Engineer: The target is the DUF6898 domain-containing protein from a Rhodospirillales bacterium.

Target sequence: MEKSDRSEGYLLEFWTIGNSVRVAALDPVTNIEVTIVGPASCCPAGLERVAIAKLRRALSQAARKVGSPGSPPPTSGC

Starting minibinder: SRLLRRLRREVRRMAREAGLSSREERRVIRMVERMVRALRSPRAGSGYISIYRRGGRPRRIYFRVSEDGRSVEARLQ

Predicted starting complex, target first:
């Protein structure tokens, strides 16, 4: 049974740029990606947890909105 | 660039050793390329990519780019 791609895991990138740390988390199944930036003095494990939680939240929200595409961008901010 | 080609080759080899699918491998390579392009500083940069797989502990590819940008070191943990 090869219909499901659920066996793929998450990818997390952690990179230090100057005084900032960039953390990107990506789900290769849905191509949903989130990025956070934190200070270089922050605990790396903490930043990783935040990025993964943000990704999980985005994945859950996308699944919830499958039946209702009612999330327009702000039209007042052209 | 010669740095990007060498890094891509090393990361691809390590991704295959970690058991990534072709789709996952291509994504990891694109993430690395984006990172290297963003790192245009003369200072050495370092980081890692964590690969979270079901039923196993995460695997990590650590990498470091030298100050002159001419060498890259990568290690699969």
């Amino acid at each position: 049974m090869e219909k499901s791609d659920r066996s793929e895991g998450y990818l997390l990138e952690f990179w230090t740029i100057g005084n900032s740390v960039r953390v990107a988390a990506l789900d290769p199944v849905t191509n949903i990606e989130v990025t956070i930036v934190g200070p270089a003095s922050c605990c790396p494990a903490g930043l990783e947890r935040v990025a993964i939680a943000k990704l999980r939240r985005a994945l859950s929200q996308a699944a919830r909105k499958v039946g209702s595409p009612g999330s327009p961008p702000p039209t007042s901010g052209c | 660039s010669r740095l990007l080609r060498r890094l891509r080759r090393e990361v691809r080899r390590m991704a295959r050793e970690a058991g990534l699918s072709s789709r996952e491998e291509r994504r990891v390579i694109r993430m690395v390329e984006r990172m290297v392009r963003a790192l245009r500083s003369p200072r050495a940069g370092s980081g890692y990519i964590s690969i979270y797989r079901r039923g196993g502990r995460p695997r990590r590819i650590y990498f470091r780019v030298s100050e002159d940008g001419r060498s890259v070191e990568a290690r699969l943990q």

Analyst: Every structure, gain, loss and neutral result here is computed rather than measured.

Engineer: What does S50W do to the binder?

Analyst: S50, on the binder's first strand, pairs its backbone with target L12. The mutant underperforms in silico, with no reliable placement on the target. Tryptophan may be too bulky here.

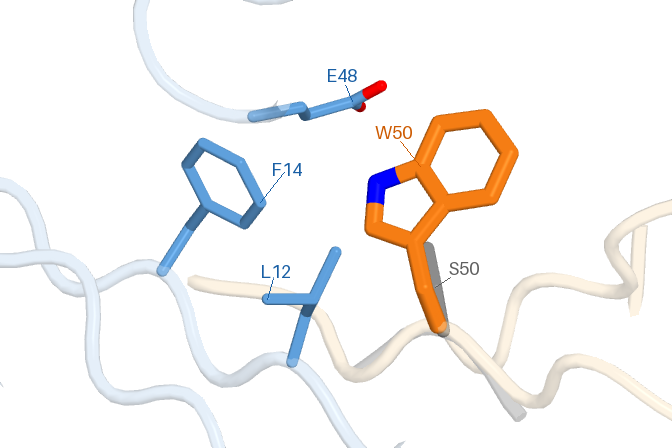
S50W, with the old side chain gray, the new one orange, and target L12, F14 and E48 blue. Dashes in these pictures mark polar contacts in a single prediction; the discussion ignores those that don't recur across predictions.

Engineer: And L39Q with Y48F?

Analyst: L39, on the binder's second helix, touches target W15. Binder Y48 pairs with target F14 and hydrogen-bonds to target E48. The mutant is predicted to bind more weakly, and its position is uncertain. Losing either leucine's packing or tyrosine's hydroxyl could be responsible.

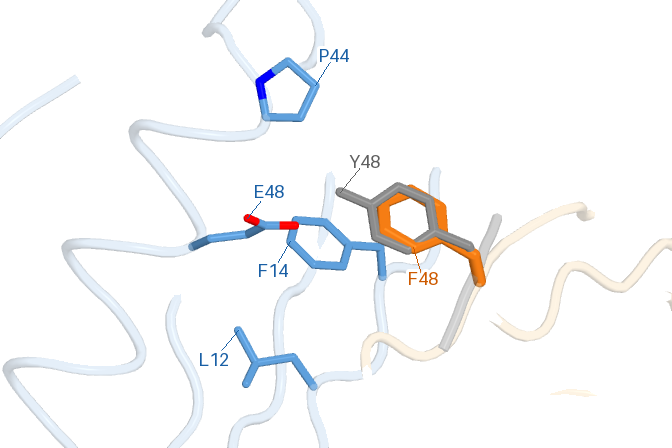
Y48F beside target L12, F14, P44 and E48.

Engineer: What about S46I and R60T?

Analyst: Binder S46 pairs with target T16, while R60, on the second strand, forms a salt bridge with target E48. Together they are expected to reduce affinity. No dependable pose emerges, but threonine cannot supply that bridge, which may contribute.

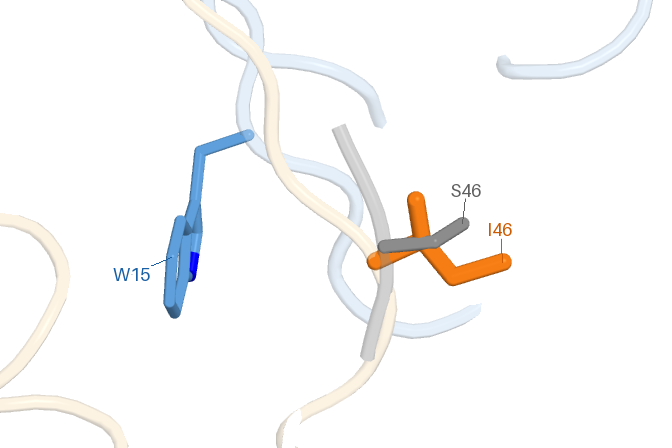
S46I with target W15.

Engineer: How do S21L and R34Y fare?

Analyst: The binder's loop residue S21 has no steady contact, and its helical R34 bridges to target E33. The pair is predicted to destabilize the complex, leaving the geometry unresolved. The lost positive charge is one possible cause.

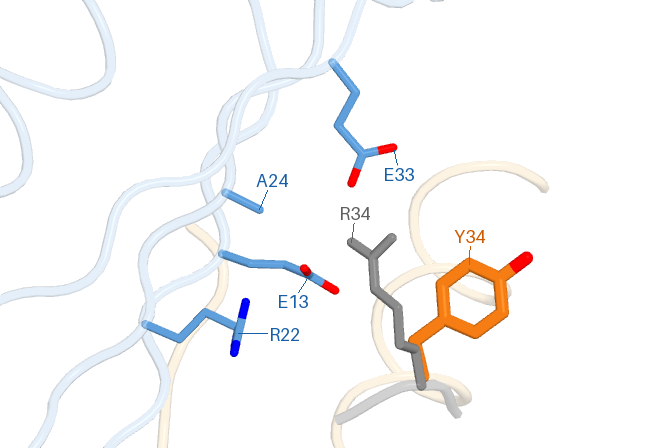
R34Y near target E13, R22, A24 and E33.

Engineer: Suppose S46T comes with R60E?

Analyst: These alter the backbone partner of target T16 and the charged partner of target E48. The mutant underperforms badly in silico, without a credible pose. Facing one glutamate with another probably creates repulsion, though threonine could also contribute.

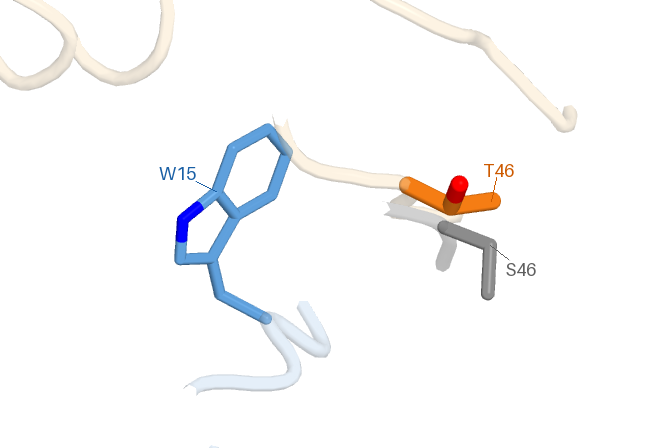
S46T with target W15.

Engineer: What happens with M35L and S50F?

Analyst: The binder's helical M35 rests against target E13 and W15, and its S50 pairs with target L12. Predicted affinity is about unchanged, so neither is kept. Leucine retains methionine's partners, and phenylalanine adds packing against target L12, F14 and E48. Binder L39, Y48 and Y52 lose packing, perhaps cancelling the gain.

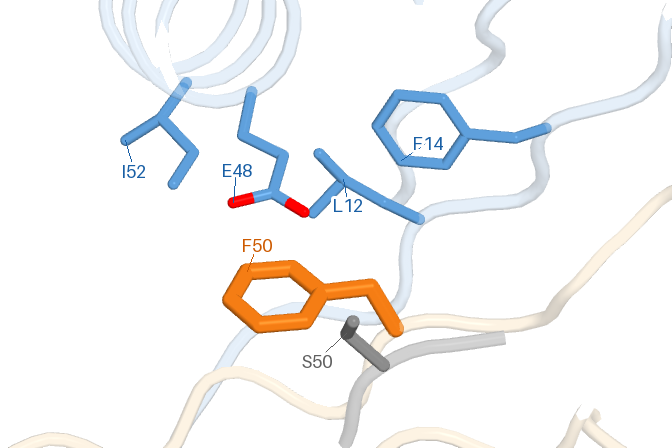
S50F among target L12, F14, E48 and I52.

Engineer: And M35N alone?

Analyst: Replacing the methionine against target E13 and W15 is expected to reduce affinity. The new contacts are uncertain, but short, polar asparagine probably covers the tryptophan poorly.

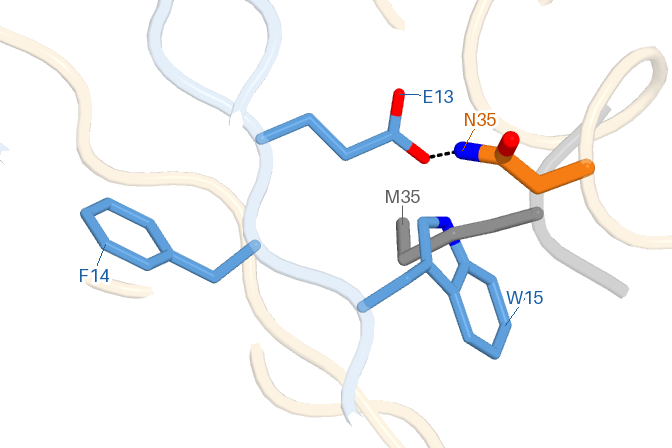
M35N beside target E13, F14 and W15.

Engineer: What does R60E do by itself?

Analyst: It replaces the arginine bridging to target E48, and is predicted to destabilize the complex. No trustworthy pose results, but this single change supports the inference that a positive charge belongs here.

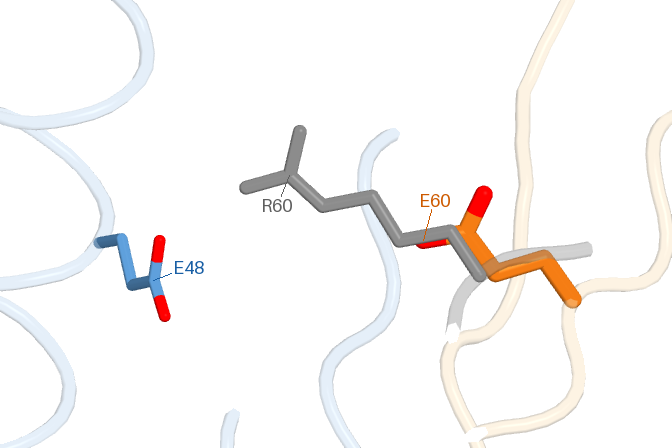
R60E with target E48.

Engineer: How about P58R and Y62R?

Analyst: Neither the binder's loop proline nor its second-strand tyrosine steadily touches the target. The mutant is predicted to bind more weakly and cannot be placed reliably. Contacts don't explain this; the binder's own fold might suffer.

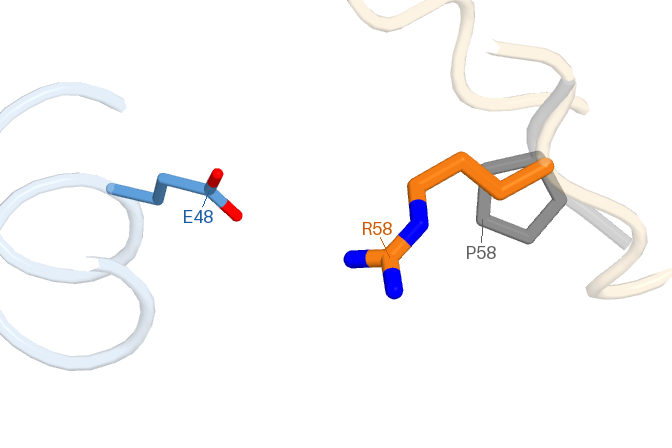
P58R with target E48.

Engineer: And R34Q with G47W?

Analyst: Binder R34 bridges to target E33, while binder G47 grazes target F14 and W15. The mutant underperforms in silico, with no settled arrangement. Lost charge pairing, crowding by tryptophan, or both could explain it.

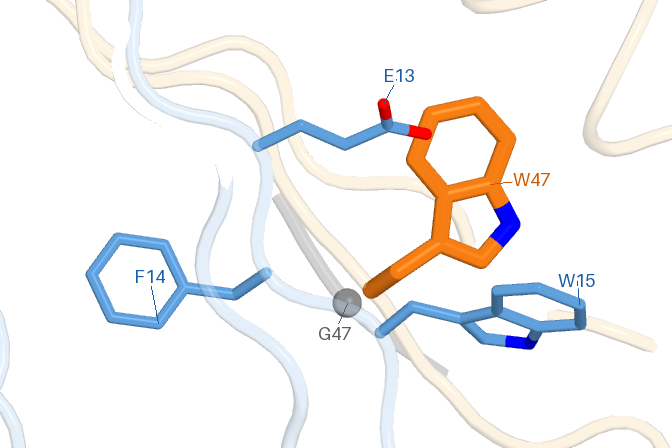
G47W beside target E13, F14 and W15.

Engineer: What comes of E24R and L39D?

Analyst: The binder's helical E24 touches target P28 near the like-charged target E8, and its L39 touches target W15. Predicted stability stays about level, so the parent sequence stands. Arginine keeps the proline contact, while aspartate has no steady partner. Relieved repulsion may offset lost packing.

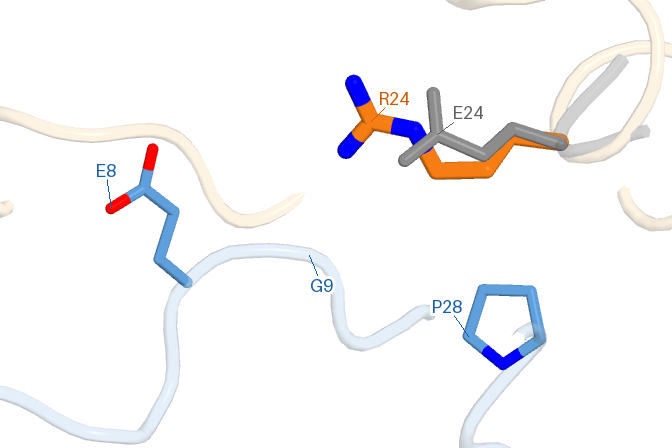
E24R near target E8, G9 and P28.

Engineer: What about V28L?

Analyst: V28, on the binder's second helix, sits against target L11. The mutant is predicted to bind more tightly and becomes the parent sequence. Leucine only brushes that residue. Elsewhere, binder R27 gains packing against target N31, and binder A38 replaces F63 against target W15. A subtle repositioning is possible, but the contacts give no clear explanation.

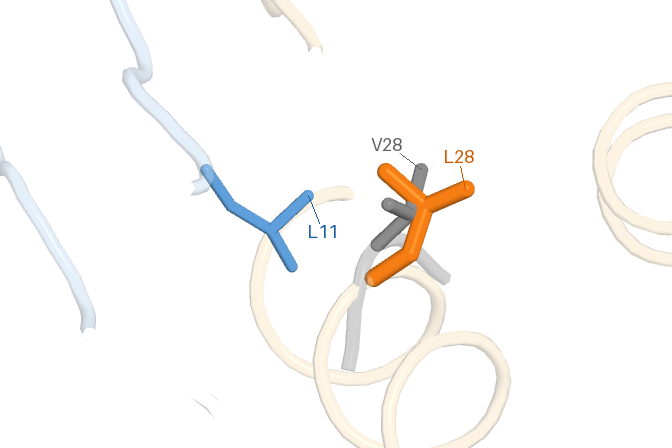
V28L with target L11.

Engineer: On that parent sequence, what do Y52L and R53V do?

Analyst: Binder Y52 pairs with target Y10, touches target L12 and now hydrogen-bonds to target E48. Binder R53 grazes target G9. The pair is predicted to destabilize the complex greatly. Without a reliable pose, the cause is unclear, and neither change can be singled out.

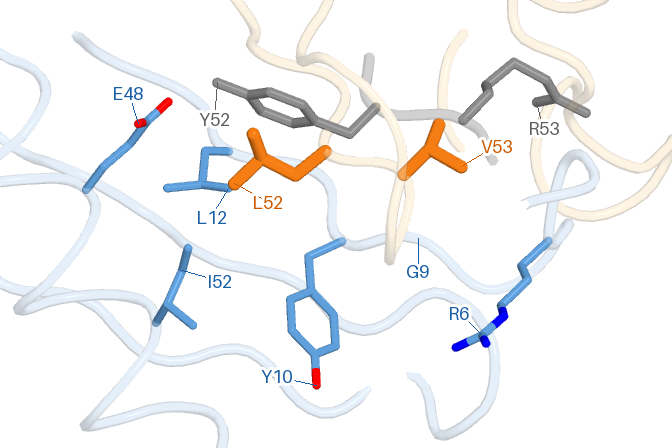
Y52L and R53V with target G9, Y10, L12 and E48.

Engineer: And L39M with P42A?

Analyst: Neither binder helix residue has a steady target contact in this parent sequence. The pair is expected to enhance affinity, and both carry forward. Methionine reaches target W15, the new alanine skims target I17, and binder A44 settles against that isoleucine. Longer reach or a helix freed of proline could help.

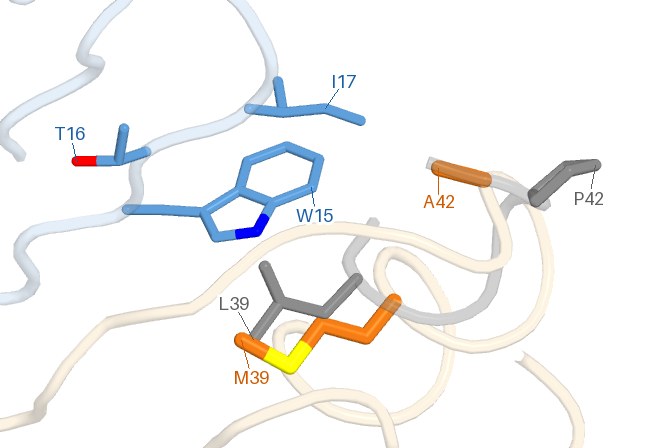
L39M and P42A beside target W15, T16 and I17.

Engineer: How do R27A and S50L compare?

Analyst: Binder R27 lies against target L26, hydrogen-bonds to target N31 and bridges to target E33, while binder S50 pairs with target L12. The mutant is predicted to bind more weakly. Alanine touches only target P28. Leucine keeps the pairing and meets target E48, which loses its hydrogen bond to binder Y48. Either disruption could matter.

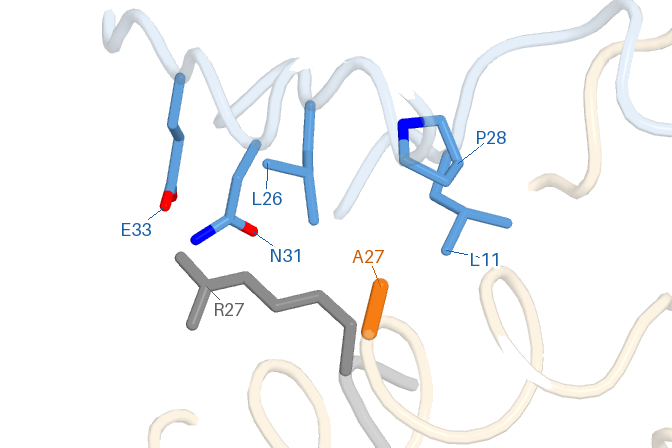
R27A among target L11, L26, P28, N31 and E33.

Engineer: What about E24M with Y52L?

Analyst: Binder E24 touches target P28, and binder Y52 pairs with target Y10 while contacting it and target L12. The mutant outperforms in silico and becomes the parent sequence. Methionine spreads across target E8, L11 and P28, while leucine keeps the pairing and the target L12 contact. Trading an acid for nonpolar packing plausibly helps, though neither change is isolated. Y52L's earlier result may reflect R53V or the different background.

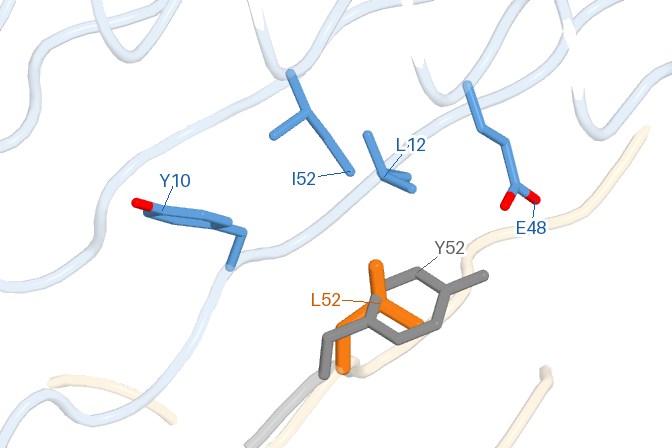
Y52L near target Y10, L12, E48 and I52.

Engineer: And M35W with L52Q?

Analyst: Binder M35 contacts target E13 and W15, and binder L52 contacts target Y10 and L12. The pair is expected to reduce affinity sharply. Those contacts survive, and tryptophan adds target F14, but binder R27 and I49 lose packing. The large ring may displace its neighbors, or glutamine may suit a nonpolar patch poorly.

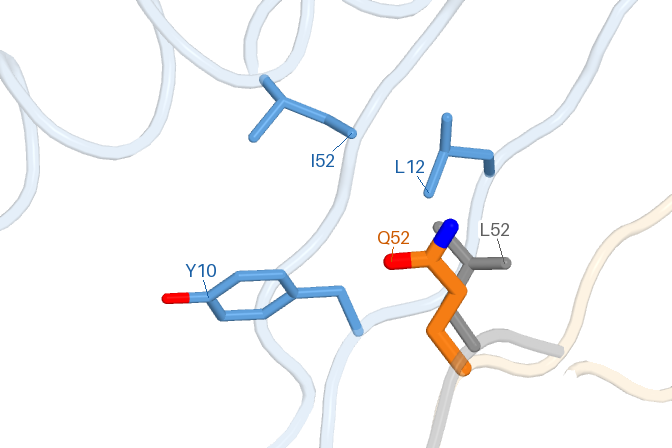
L52Q beside target Y10, L12 and I52.

Engineer: What do R27M and S46Y give?

Analyst: Binder R27 lies along target L26, P28 and N31, hydrogen-bonding to the last, and binder S46 pairs with target T16. The mutant roughly matches the parent sequence in silico and is not kept. Methionine loses the hydrogen bond but adds target L11, and tyrosine adds packing against target T16. These effects may balance.

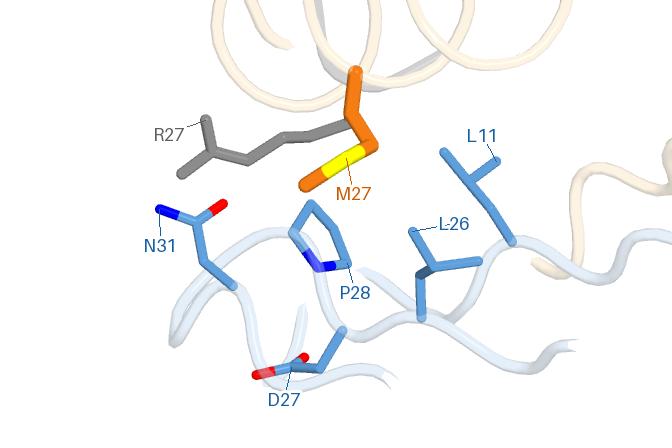
R27M among target L11, L26, P28 and N31.

Engineer: How about A38K and R54P?

Analyst: Binder A38 touches target W15, and the binder's loop residue R54 skims target S7 and E8. The pair is predicted to stabilize the complex, and both are kept. Lysine retains the tryptophan contact and bridges to target E13, while proline rests against target E8. Lysine's long chain and charged tip seem suited to this aromatic and acidic patch, though proline may also help.

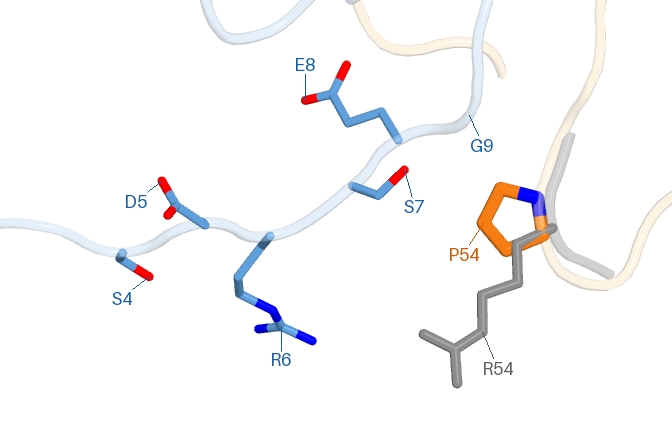
R54P near target R6, S7, E8 and G9.

Engineer: Which design is best overall?

Analyst: The one carrying E24M, V28L, A38K, L39M, P42A, Y52L and R54P. It far outperforms the start in silico, with a confidently predicted interface.

Final sequence: SRLLRRLRREVRRMAREAGLSSRMERRLIRMVERMVRKMRSARAGSGYISILRPGGRPRRIYFRVSEDGRSVEARLQ

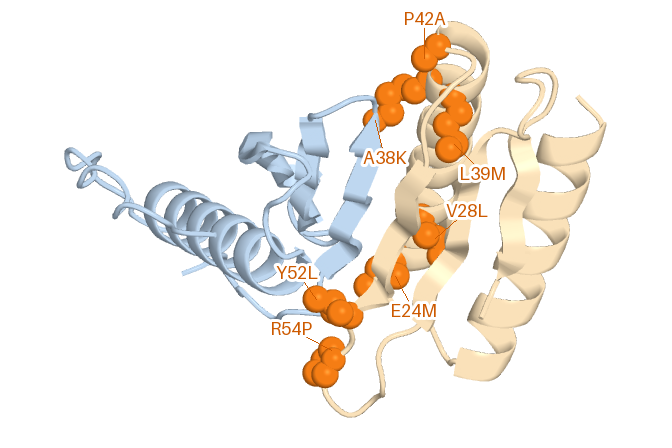
The final complex, with the target pale blue, the binder pale orange and changed side chains as orange spheres.

Engineer: What does this target want from a binder?

Analyst: The predictions favor a paired strand beside a packed helix. Binder positions 46, 48, 50 and 52 make backbone hydrogen bonds with target T16, F14, L12 and Y10. Serine suffices at 46 and 50, with tyrosine at 48 and leucine at 52 adding packing.

On the helix, they favor nonpolar binder M24, L28 and M31 around target L11, methionine or perhaps leucine at 35 against target W15, and a long side chain at 27 across target L26 and P28. Positive residues suit the surrounding acids: binder R23 meets target E8, binder R34 meets target E13 and E33, and binder K38 meets target E13. Arginine also seems worth keeping at 60, although its salt bridge is absent from the final model.

They disfavor tryptophan at binder position 50, asparagine at 35 and glutamate at 60. Tryptophan at 35 or 47, alanine at 27 and losing the charge at 34 also look risky, though that evidence comes only from paired changes.